Nanobody designs against Silvimonas Blc

The target is the outer membrane lipoprotein Blc from Silvimonas.

Target sequence: MRCIRYVCWLMLLAPGAFADPVQSVPLLEVDRYLGTWYEIGHLPMFFQRNCVSDTTAQYSKNADGTIAVTNTCRHEDRQLDTAHGTASVMPNSGNARLKVQFFWPFNGDYWVIGLAPDYHWALVGSPNNKYLWLLSRSPTLAQTDVDTALQIARRQGYDLDKFIYTPHSDR

Starting nanobody, numbered sequentially along the chain: QVQLQESGGGLVQPGGSLRLSCAASGTTIEDYVLGWYRQAPGKERELVASIQDDGDPKYAESVEGRFTISRDNVKNTLYLQMNSLKPEDTAMYYCRDFDTDSWGQGTQVTVSS

Backbone model:
Amino acid sequence: MRCIRYVCWLMLLAPGAFADPVQSVPLLEVDRYLGTWYEIGHLPMFFQRNCVSDTTAQYSKNADGTIAVTNTCRHEDRQLDTAHGTASVMPNSGNARLKVQFFWPFNGDYWVIGLAPDYHWALVGSPNNKYLWLLSRSPTLAQTDVDTALQIARRQGYDLDKFIYTPHSDR
Amino acid sequence: QVQLQESGGGLVQPGGSLRLSCAASGTTIEDYVLGWYRQAPGKERELVASIQDDGDPKYAESVEGRFTISRDNVKNTLYLQMNSLKPEDTAMYYCRDFDTDSWGQGTQVTVSS
């Protein structure tokens, strides 16, 4: 008579429901993701404290296989501010999880957690639910697409009460 | 209003240890980006250690392996454990909260040879 019948079942009890973990999309085709993205909105980020409008990100490939990142925004004094960084794809992530560094010591987690089938919008978040960006190939995004993207964020535990929509002057 | 209060500075011999504390009030510091800066006389303030929003610590090359940054979310306090101290570590040490752009008043560390 083996005794494992009682002990094993007690050890597998997992009664708690907890917030869904952040999940990146299964595959990001990096070449299709390059180019210009307009920020439609975001959760507060201290690097963007002074950004009030016209926020964009530009992605291109570097010779070493990393991704050049150029982020631009407009401040209240109407000056454009540009920051340059480098993103690296995390192994075994389907290319959908990246590390972005603009200057020491700050590294950002960049997880593509939602993506239109034709790549016309992307939802990017940090795995700790603190940071979130909704990106579009155009300075505007249809409300149905906004609603779809933000529902993905809600299901993954992001608190959208502080979500900030980004004005763009070229719309 | 966020307030940051440093403590734990003092006079120590080379090779000694100190633990700095930064007690925060007016906000919870869980998941904040925080750091320790130092400023020696006649020098610019420099970042020596930071703890990222995910808890990942980063260190300046001059202190790596000797200093340890940590956060206690229950006590709402940031720490800097400073081991193997050298005379060049002599400075006023400040904590900073990057999320609120807040600074403490500083605590003096003096390492006398």
């Amino acid at each position: 008579m083996r005794c494992i019948r009682y002990v094993c079942w007690l050890m597998l009890l997992a009664p708690g429901a907890f917030a869904d973990p952040v999940q990146s999309v299964p595959l990001l085709e990096v070449d299709r993701y390059l180019g210009t993205w307009y920020e439609i909105g975001h959760l507060p980020m201290f690097f963007q404290r002074n950004c009030v409008s016209d926020t964009t990100a530009q992605y291109s490939k570097n010779a070493d296989g990393t991704i050049a990142v150029t982020n631009t925004c407009r401040h209240e004094d109407r000056q454009l501010d540009t920051a340059h960084g480098t993103a690296s794809v995390m192994p075994n992530s389907g290319n959908a999880r990246l590390k972005v560094q603009f200057f020491w010591p700050f590294n950002g987690d960049y997880w593509v957690i939602g993506l239109a089938p034709d790549y016309h919008w992307a939802l990017v978040g940090s795995p700790n639910n603190k940071y979130l960006w909704l990106l579009s190939r155009s300075p505007t995004l249809a409300q149905t697409d906004v609603d779809t993207a933000l529902q993905i964020a809600r299901r993954q535990g992001y608190d959208l009460d502080k979500f900030i929509y980004t004005p763009h002057s070229d719309r | 209003q966020v307030q940051l209060q440093e403590s734990g500075g003092g006079l120590v011999q080379p090779g000694g240890s100190l633990r700095l504390s930064c007690a925060a009030s007016g906000t919870t510091i869980e998941d904040y980006v925080l750091g320790w800066y130092r400023q020696a006389p006649g020098k610019e303030r420099e970042l020596v250690a930071s703890i990222q929003d995910d808890g990942d610590p980063k260190y300046a090359e001059s202190v790596e392996g000797r200093f340890t940054i940590s956060r206690d979310n229950v006590k709402n306090t940031l720490y800097l454990q400073m081991n193997s101290l050298k005379p060049e570590d002599t400075a006023m040490y400040y904590c900073r909260d990057f999320d609120t752009d807040s600074w403490g008043q500083g605590t003096q560390v003096t390492v006398s040879s």

All structures and binding outcomes here are computer predictions, not measurements.

The first design changes aspartate 31 to serine in the binder's CDR1, where the backbone hydrogen-bonds to target Lys130. The replacement is predicted to improve binding, and this becomes the working design. Ser31 makes the same backbone bond, so the contacts do not explain the gain.

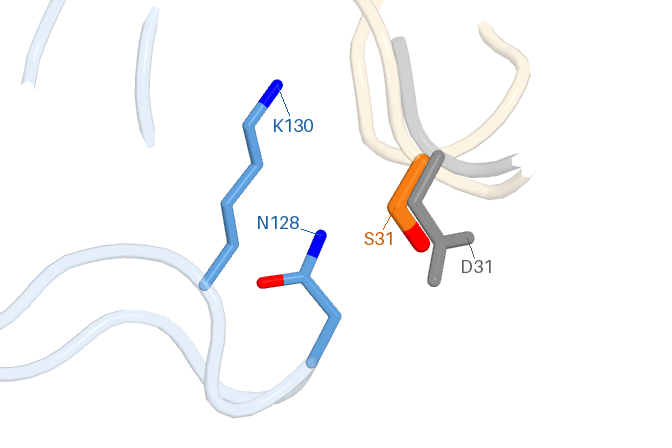
Aspartate 31 to serine, with the old side chain gray, the new one orange, and target Asn128 and Lys130 blue. Each close-up shows one of several predicted models, with close polar atoms joined by dashes; the discussion ignores those that don't recur across predictions.

The next design combines serine 50 to threonine and lysine 58 to histidine in CDR2 with aspartate 101 to asparagine in CDR3. Ser50 grazes target Pro105, Lys58 rests against it, and Asp101 skims target Arg49. The combination comes out behind the working design in the prediction. Thr50 and His58 lie against the proline and Asn101 against the arginine, but binder Ala60 loses target Trp104, which may outweigh the closer packing.

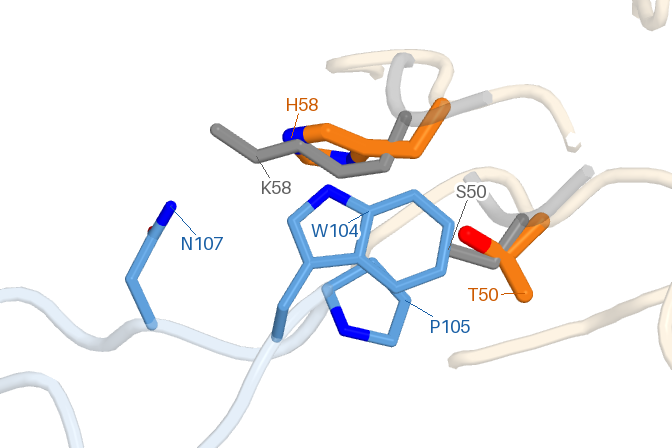
Lysine 58 to histidine and serine 50 to threonine, near target Trp104, Pro105 and Asn107.

Serine 31 to glycine comes with two CDR3 replacements, phenylalanine 98 to leucine and aspartate 101 to glycine. Ser31 bonds to target Lys130; Phe98 sits against target Phe46 and Phe106 and makes a backbone hydrogen bond with target Arg49, which Asp101 brushes. The calculation strongly disfavors this design. It yields no reliable bound structure, leaving the cause unresolved.

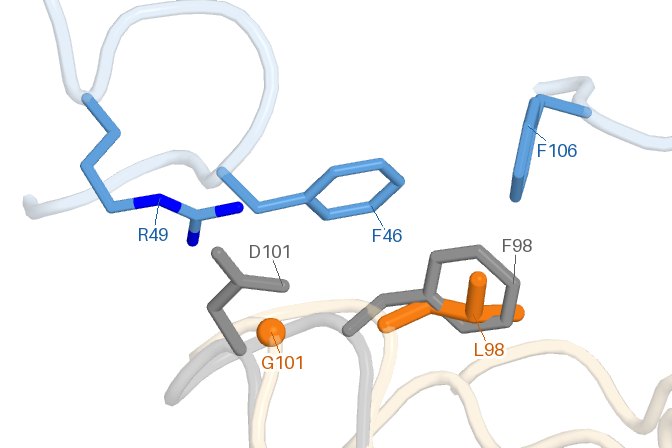
Phenylalanine 98 to leucine and aspartate 101 to glycine, overlaid on the earlier pose with target Phe46, Arg49 and Phe106.

Aspartate 54 to valine alters a CDR2 residue whose negative charge lies near that of target Asp109. This design is predicted to bind far more weakly and cannot be placed on the target with confidence. Removing the like charge is evidently insufficient; a branched, nonpolar side chain may suit neither the loop nor its polar surroundings.

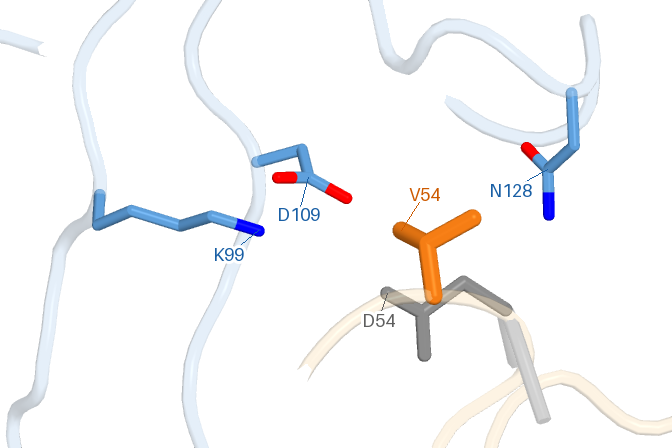
Aspartate 54 to valine, beside target Lys99, Asp109 and Asn128.

Three CDR2 replacements follow: glutamine 52 to methionine, aspartate 54 to histidine and tyrosine 59 to glutamine. In the working design, Gln52 hydrogen-bonds to the backbone of target Pro105, Asp54 faces target Asp109, and Tyr59 just reaches target Trp104. The result is superior by the score, and all three are carried forward. Met52 packs against target Phe106, while His54 and binder Asp56 hydrogen-bond to target Asn107. Nonpolar packing and a polar substitute for the repelling charge could both contribute.

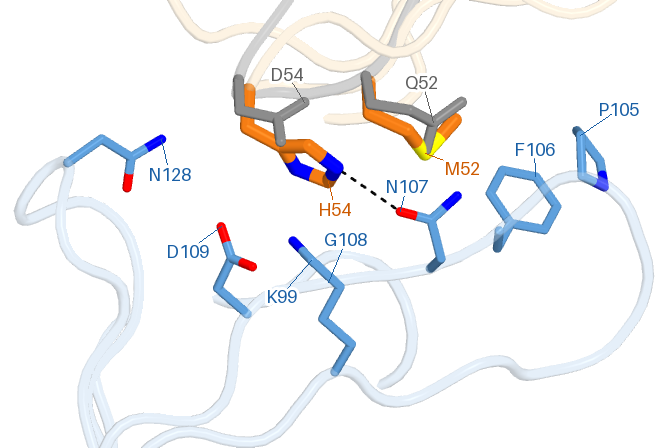
Aspartate 54 to histidine and glutamine 52 to methionine, with target Pro105, Phe106, Asn107 and Asp109.

Tyrosine 32 to aspartate in CDR1 is joined by histidine 54 to asparagine and, in CDR3, threonine 100 to glutamine. Tyr32 and Thr100 have only glancing contact with target Lys130 and Arg49 respectively, and His54 bonds to target Asn107. Predicted to bind more tightly, this becomes the working design. Asp32 forms a salt bridge with target Lys130, Asn54 hydrogen-bonds to target Asp109, and Gln100 stays peripheral. Binder Asp101 settles against target Arg49, while Asp56 loses its bond. The new polar pairings plausibly help, though neither is tested alone.

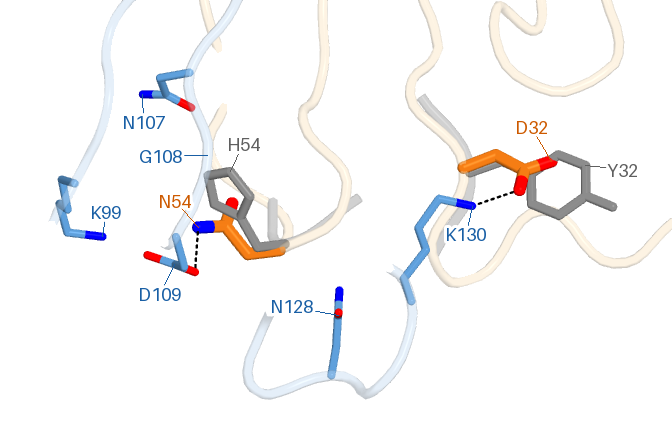
Histidine 54 to asparagine and tyrosine 32 to aspartate, with target Asn107, Asp109 and Lys130.

Serine 31 to aspartate, asparagine 54 to aspartate and glutamine 59 to tyrosine restore three starting residues. Ser31 and Asn54 bond to target Lys130 and Asp109 respectively, and Gln59 skims target Trp104. Together the replacements are predicted to impair binding. Positions 31 and 59 keep their contacts, but Asp54 again sets acid against acid, binder Asp32 loses its salt bridge, and binder Ser50 no longer packs against target Pro105. Poorer charge pairing is a likely contributor.

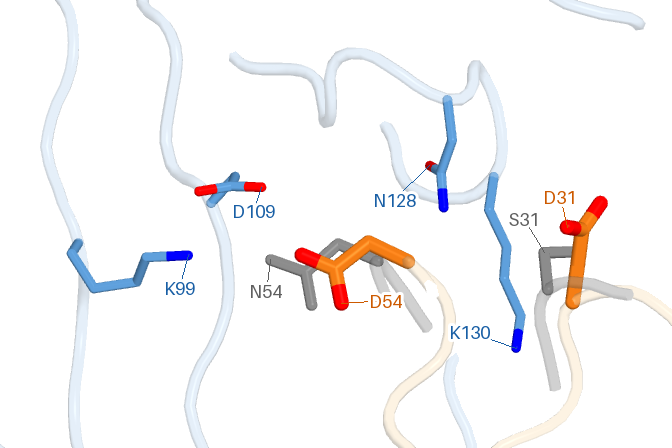
Asparagine 54 to aspartate and serine 31 to aspartate, near target Asp109 and Lys130.

Phenylalanine 98 to leucine is now made alone, exchanging the ring that lies against target Phe46 and Phe106. The design is inferior by the score. Leu98 reaches both rings and retains the backbone bond with target Arg49, but its smaller aliphatic side chain probably fits the aromatic patch less fully.

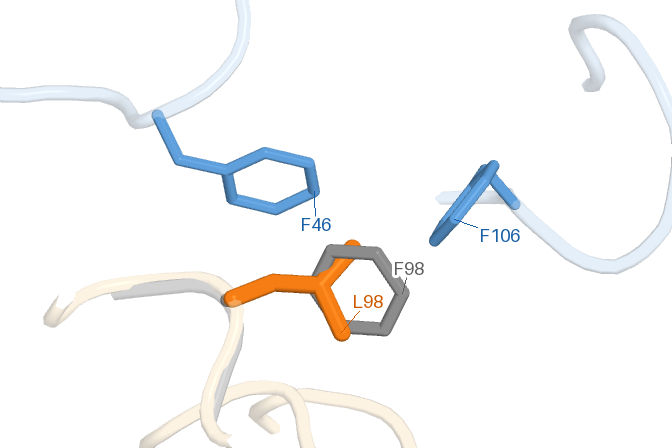
Phenylalanine 98 to leucine, against target Phe46 and Phe106.

In CDR2, aspartate 53 to valine replaces a residue that hydrogen-bonds to target Asn128 and nestles against target Lys130 and Tyr131. It comes out far behind in the prediction. Val53 preserves the packing but lacks the hydrogen bond, suggesting that this site needs the carboxylate's polarity, and perhaps its charge near the lysine.

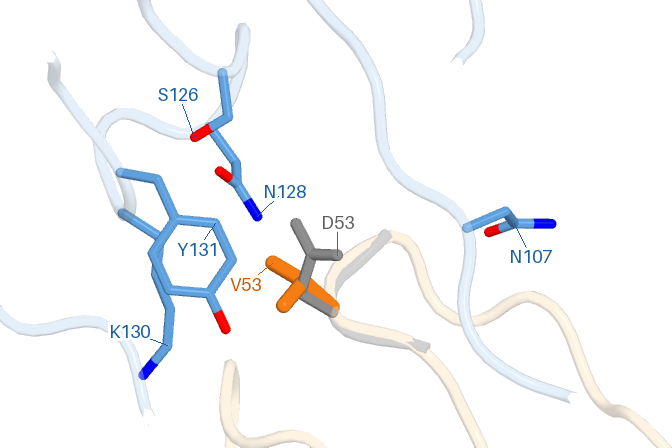
Aspartate 53 to valine, among target Asn128, Lys130 and Tyr131.

Another design carries serine 31 to glycine, aspartate 99 to asparagine and aspartate 101 to asparagine. Asp99, in CDR3, has a salt bridge with target Lys130 and a backbone bond with target Arg49; Ser31 bonds to that lysine, and Asp101 leans on that arginine. Predicted binding is much weaker. Asn99 trades both interactions for a hydrogen bond to target Tyr131, Gly31 loses its bond, and binder Asp53 slips off the lysine, while Asn101 keeps its contact. The weakened network around target Lys130 is the likely cost.

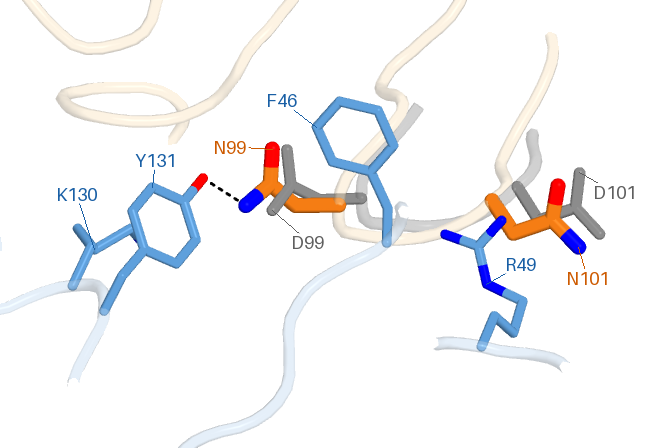
Aspartate 99 to asparagine and aspartate 101 to asparagine, with target Arg49, Lys130 and Tyr131.

Serine 31 to glycine next accompanies asparagine 54 to threonine and phenylalanine 98 to tyrosine. On the target, the outgoing residues engage Lys130, Asp109 and the pair Phe46 and Phe106, respectively. The calculation disfavors the set. Gly31 and Tyr98 preserve the earlier contacts, whereas Thr54 scarcely reaches target Asp109. That lost hydrogen bond may be responsible, although the tyrosine hydroxyl or glycine's flexibility could also matter.

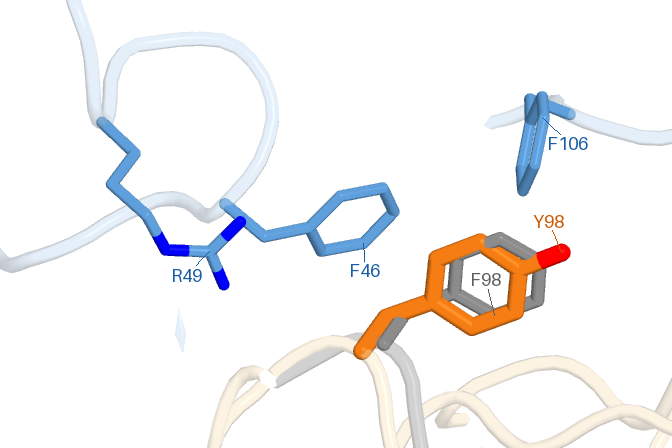
Phenylalanine 98 to tyrosine, beside target Phe46, Arg49 and Phe106.

Aspartate 53 to asparagine, lysine 58 to arginine and glutamine 59 to asparagine all fall in CDR2. Asp53 bonds to target Asn128, Lys58 rests on target Pro105, and Gln59 brushes target Trp104. By the score, this design is far inferior. Positions 58 and 59 behave as before, but Asn53 holds target Asn128 through a backbone bond and leaves target Lys130, which also loses its bond to binder Ser31 and its salt bridge to binder Asp99. The charge at 53 may help organize this cluster.

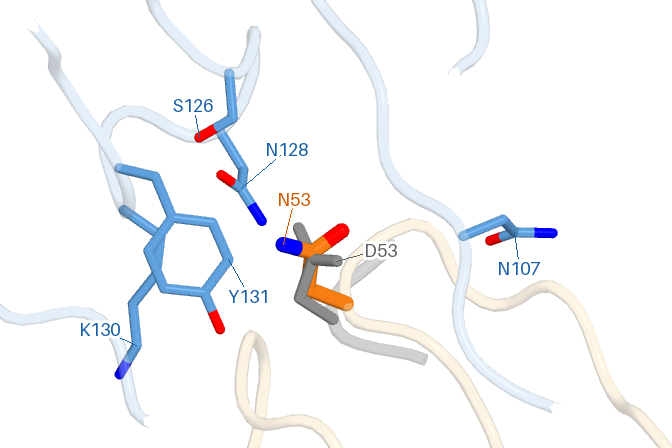
Aspartate 53 to asparagine, with target Asn128, Lys130 and Tyr131.

Aspartate 53 to glutamate, asparagine 54 to arginine and lysine 58 to tyrosine change the partners of target Asn128, Asp109 and Pro105, respectively. They are predicted to impair binding severely. Glu53 keeps the hydrogen bond but loses its packing, Arg54 forms a salt bridge with target Asp109, and Tyr58 covers target Trp104 and Pro105. Elsewhere in the binder, Asp32 loses its salt bridge, Leu47 leaves the tryptophan, and Arg96 approaches the like charge of target Arg49. The larger side chains seem to shift the interface at a cost the new contacts cannot repay.

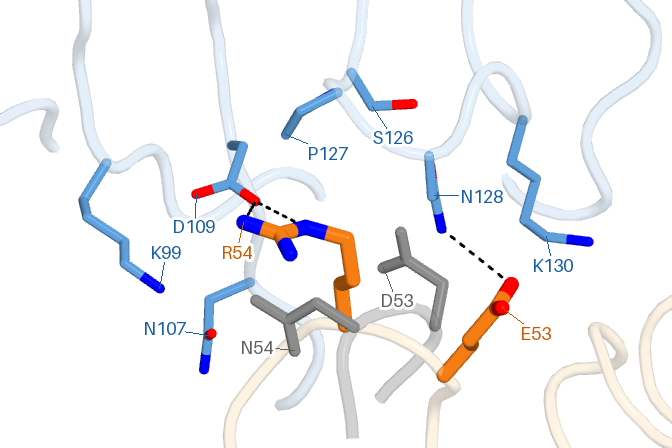
Asparagine 54 to arginine and aspartate 53 to glutamate, near target Asp109, Pro127, Asn128 and Lys130.

Aspartate 32 to tryptophan, serine 50 to methionine and aspartate 53 to histidine replace two acids touching target Lys130 and a small residue against target Pro105. The design falls far behind in the prediction. No dependable pose emerges, so lost charge and added bulk are only possible explanations.

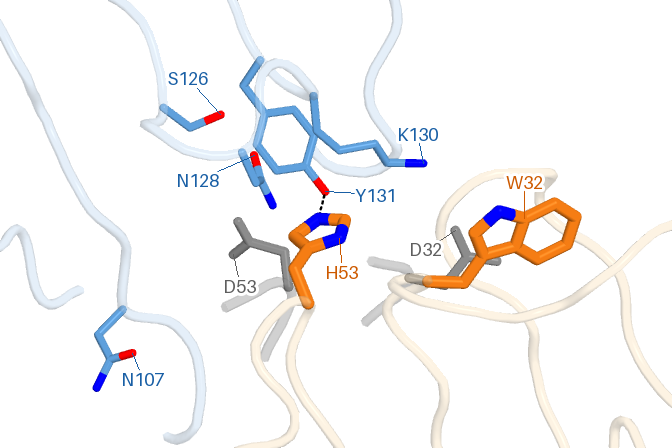
Aspartate 53 to histidine and aspartate 32 to tryptophan, with target Asn128, Lys130 and Tyr131.

Aspartate 53 to tyrosine is combined with phenylalanine 98 to asparagine and aspartate 99 to tryptophan. Both aspartates contact target Lys130, and Phe98 meets target Phe46 and Phe106. This design is heavily disfavored by the calculation. Its placement is too uncertain to read contacts from, but it plausibly disrupts both the charged and the aromatic patch.

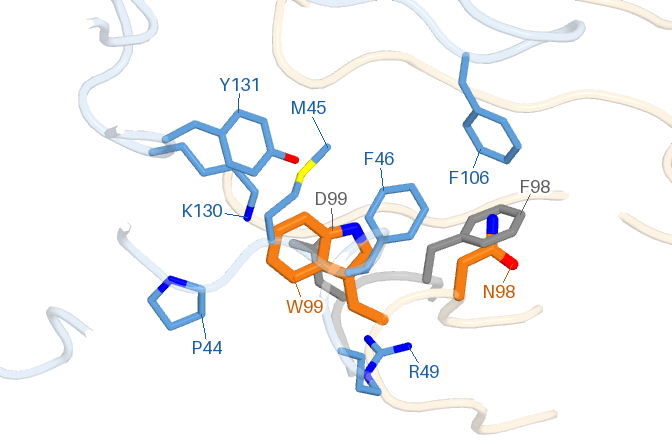
Aspartate 99 to tryptophan and phenylalanine 98 to asparagine, overlaid on the earlier pose with target Phe46, Arg49, Phe106 and Lys130.

The best design overall is the sixth, which differs from the start by Ser31, Asp32, Met52, Asn54, Gln59 and Gln100. It is predicted to bind far more tightly than the starting nanobody, with a confidently modelled interface.

Final sequence: QVQLQESGGGLVQPGGSLRLSCAASGTTIESDVLGWYRQAPGKERELVASIMDNGDPKQAESVEGRFTISRDNVKNTLYLQMNSLKPEDTAMYYCRDFDQDSWGQGTQVTVSS

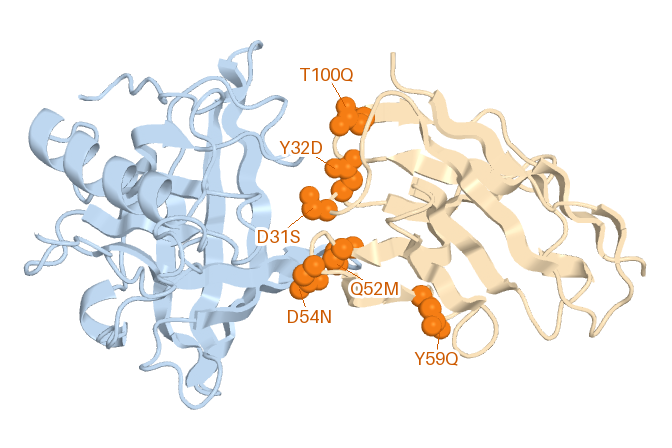
The final complex, with the target pale blue, the binder pale orange, and side chains that differ from the start as orange spheres.

The predictions favor a binder that surrounds target Lys130 with aspartates at 32, 53 and 99, with Asp53 also bonding to target Asn128. Acids are not preferred everywhere: serine beats aspartate at 31, and the favored designs put asparagine or histidine at 54, near target Asp109 and Asn107. Over the target's nonpolar Phe46, Trp104, Pro105 and Phe106, the preferred binder places Phe98, Val33 and Met52, supported by Ser50, Lys58 and framework Leu47 and Ala60. Single replacements argue against valine at 53 or 54 and leucine at 98. Combined replacements suggest, less directly, avoiding other substitutes for Asp53, a neutral residue at 99, an acid at 54, and several enlarged CDR2 side chains at once.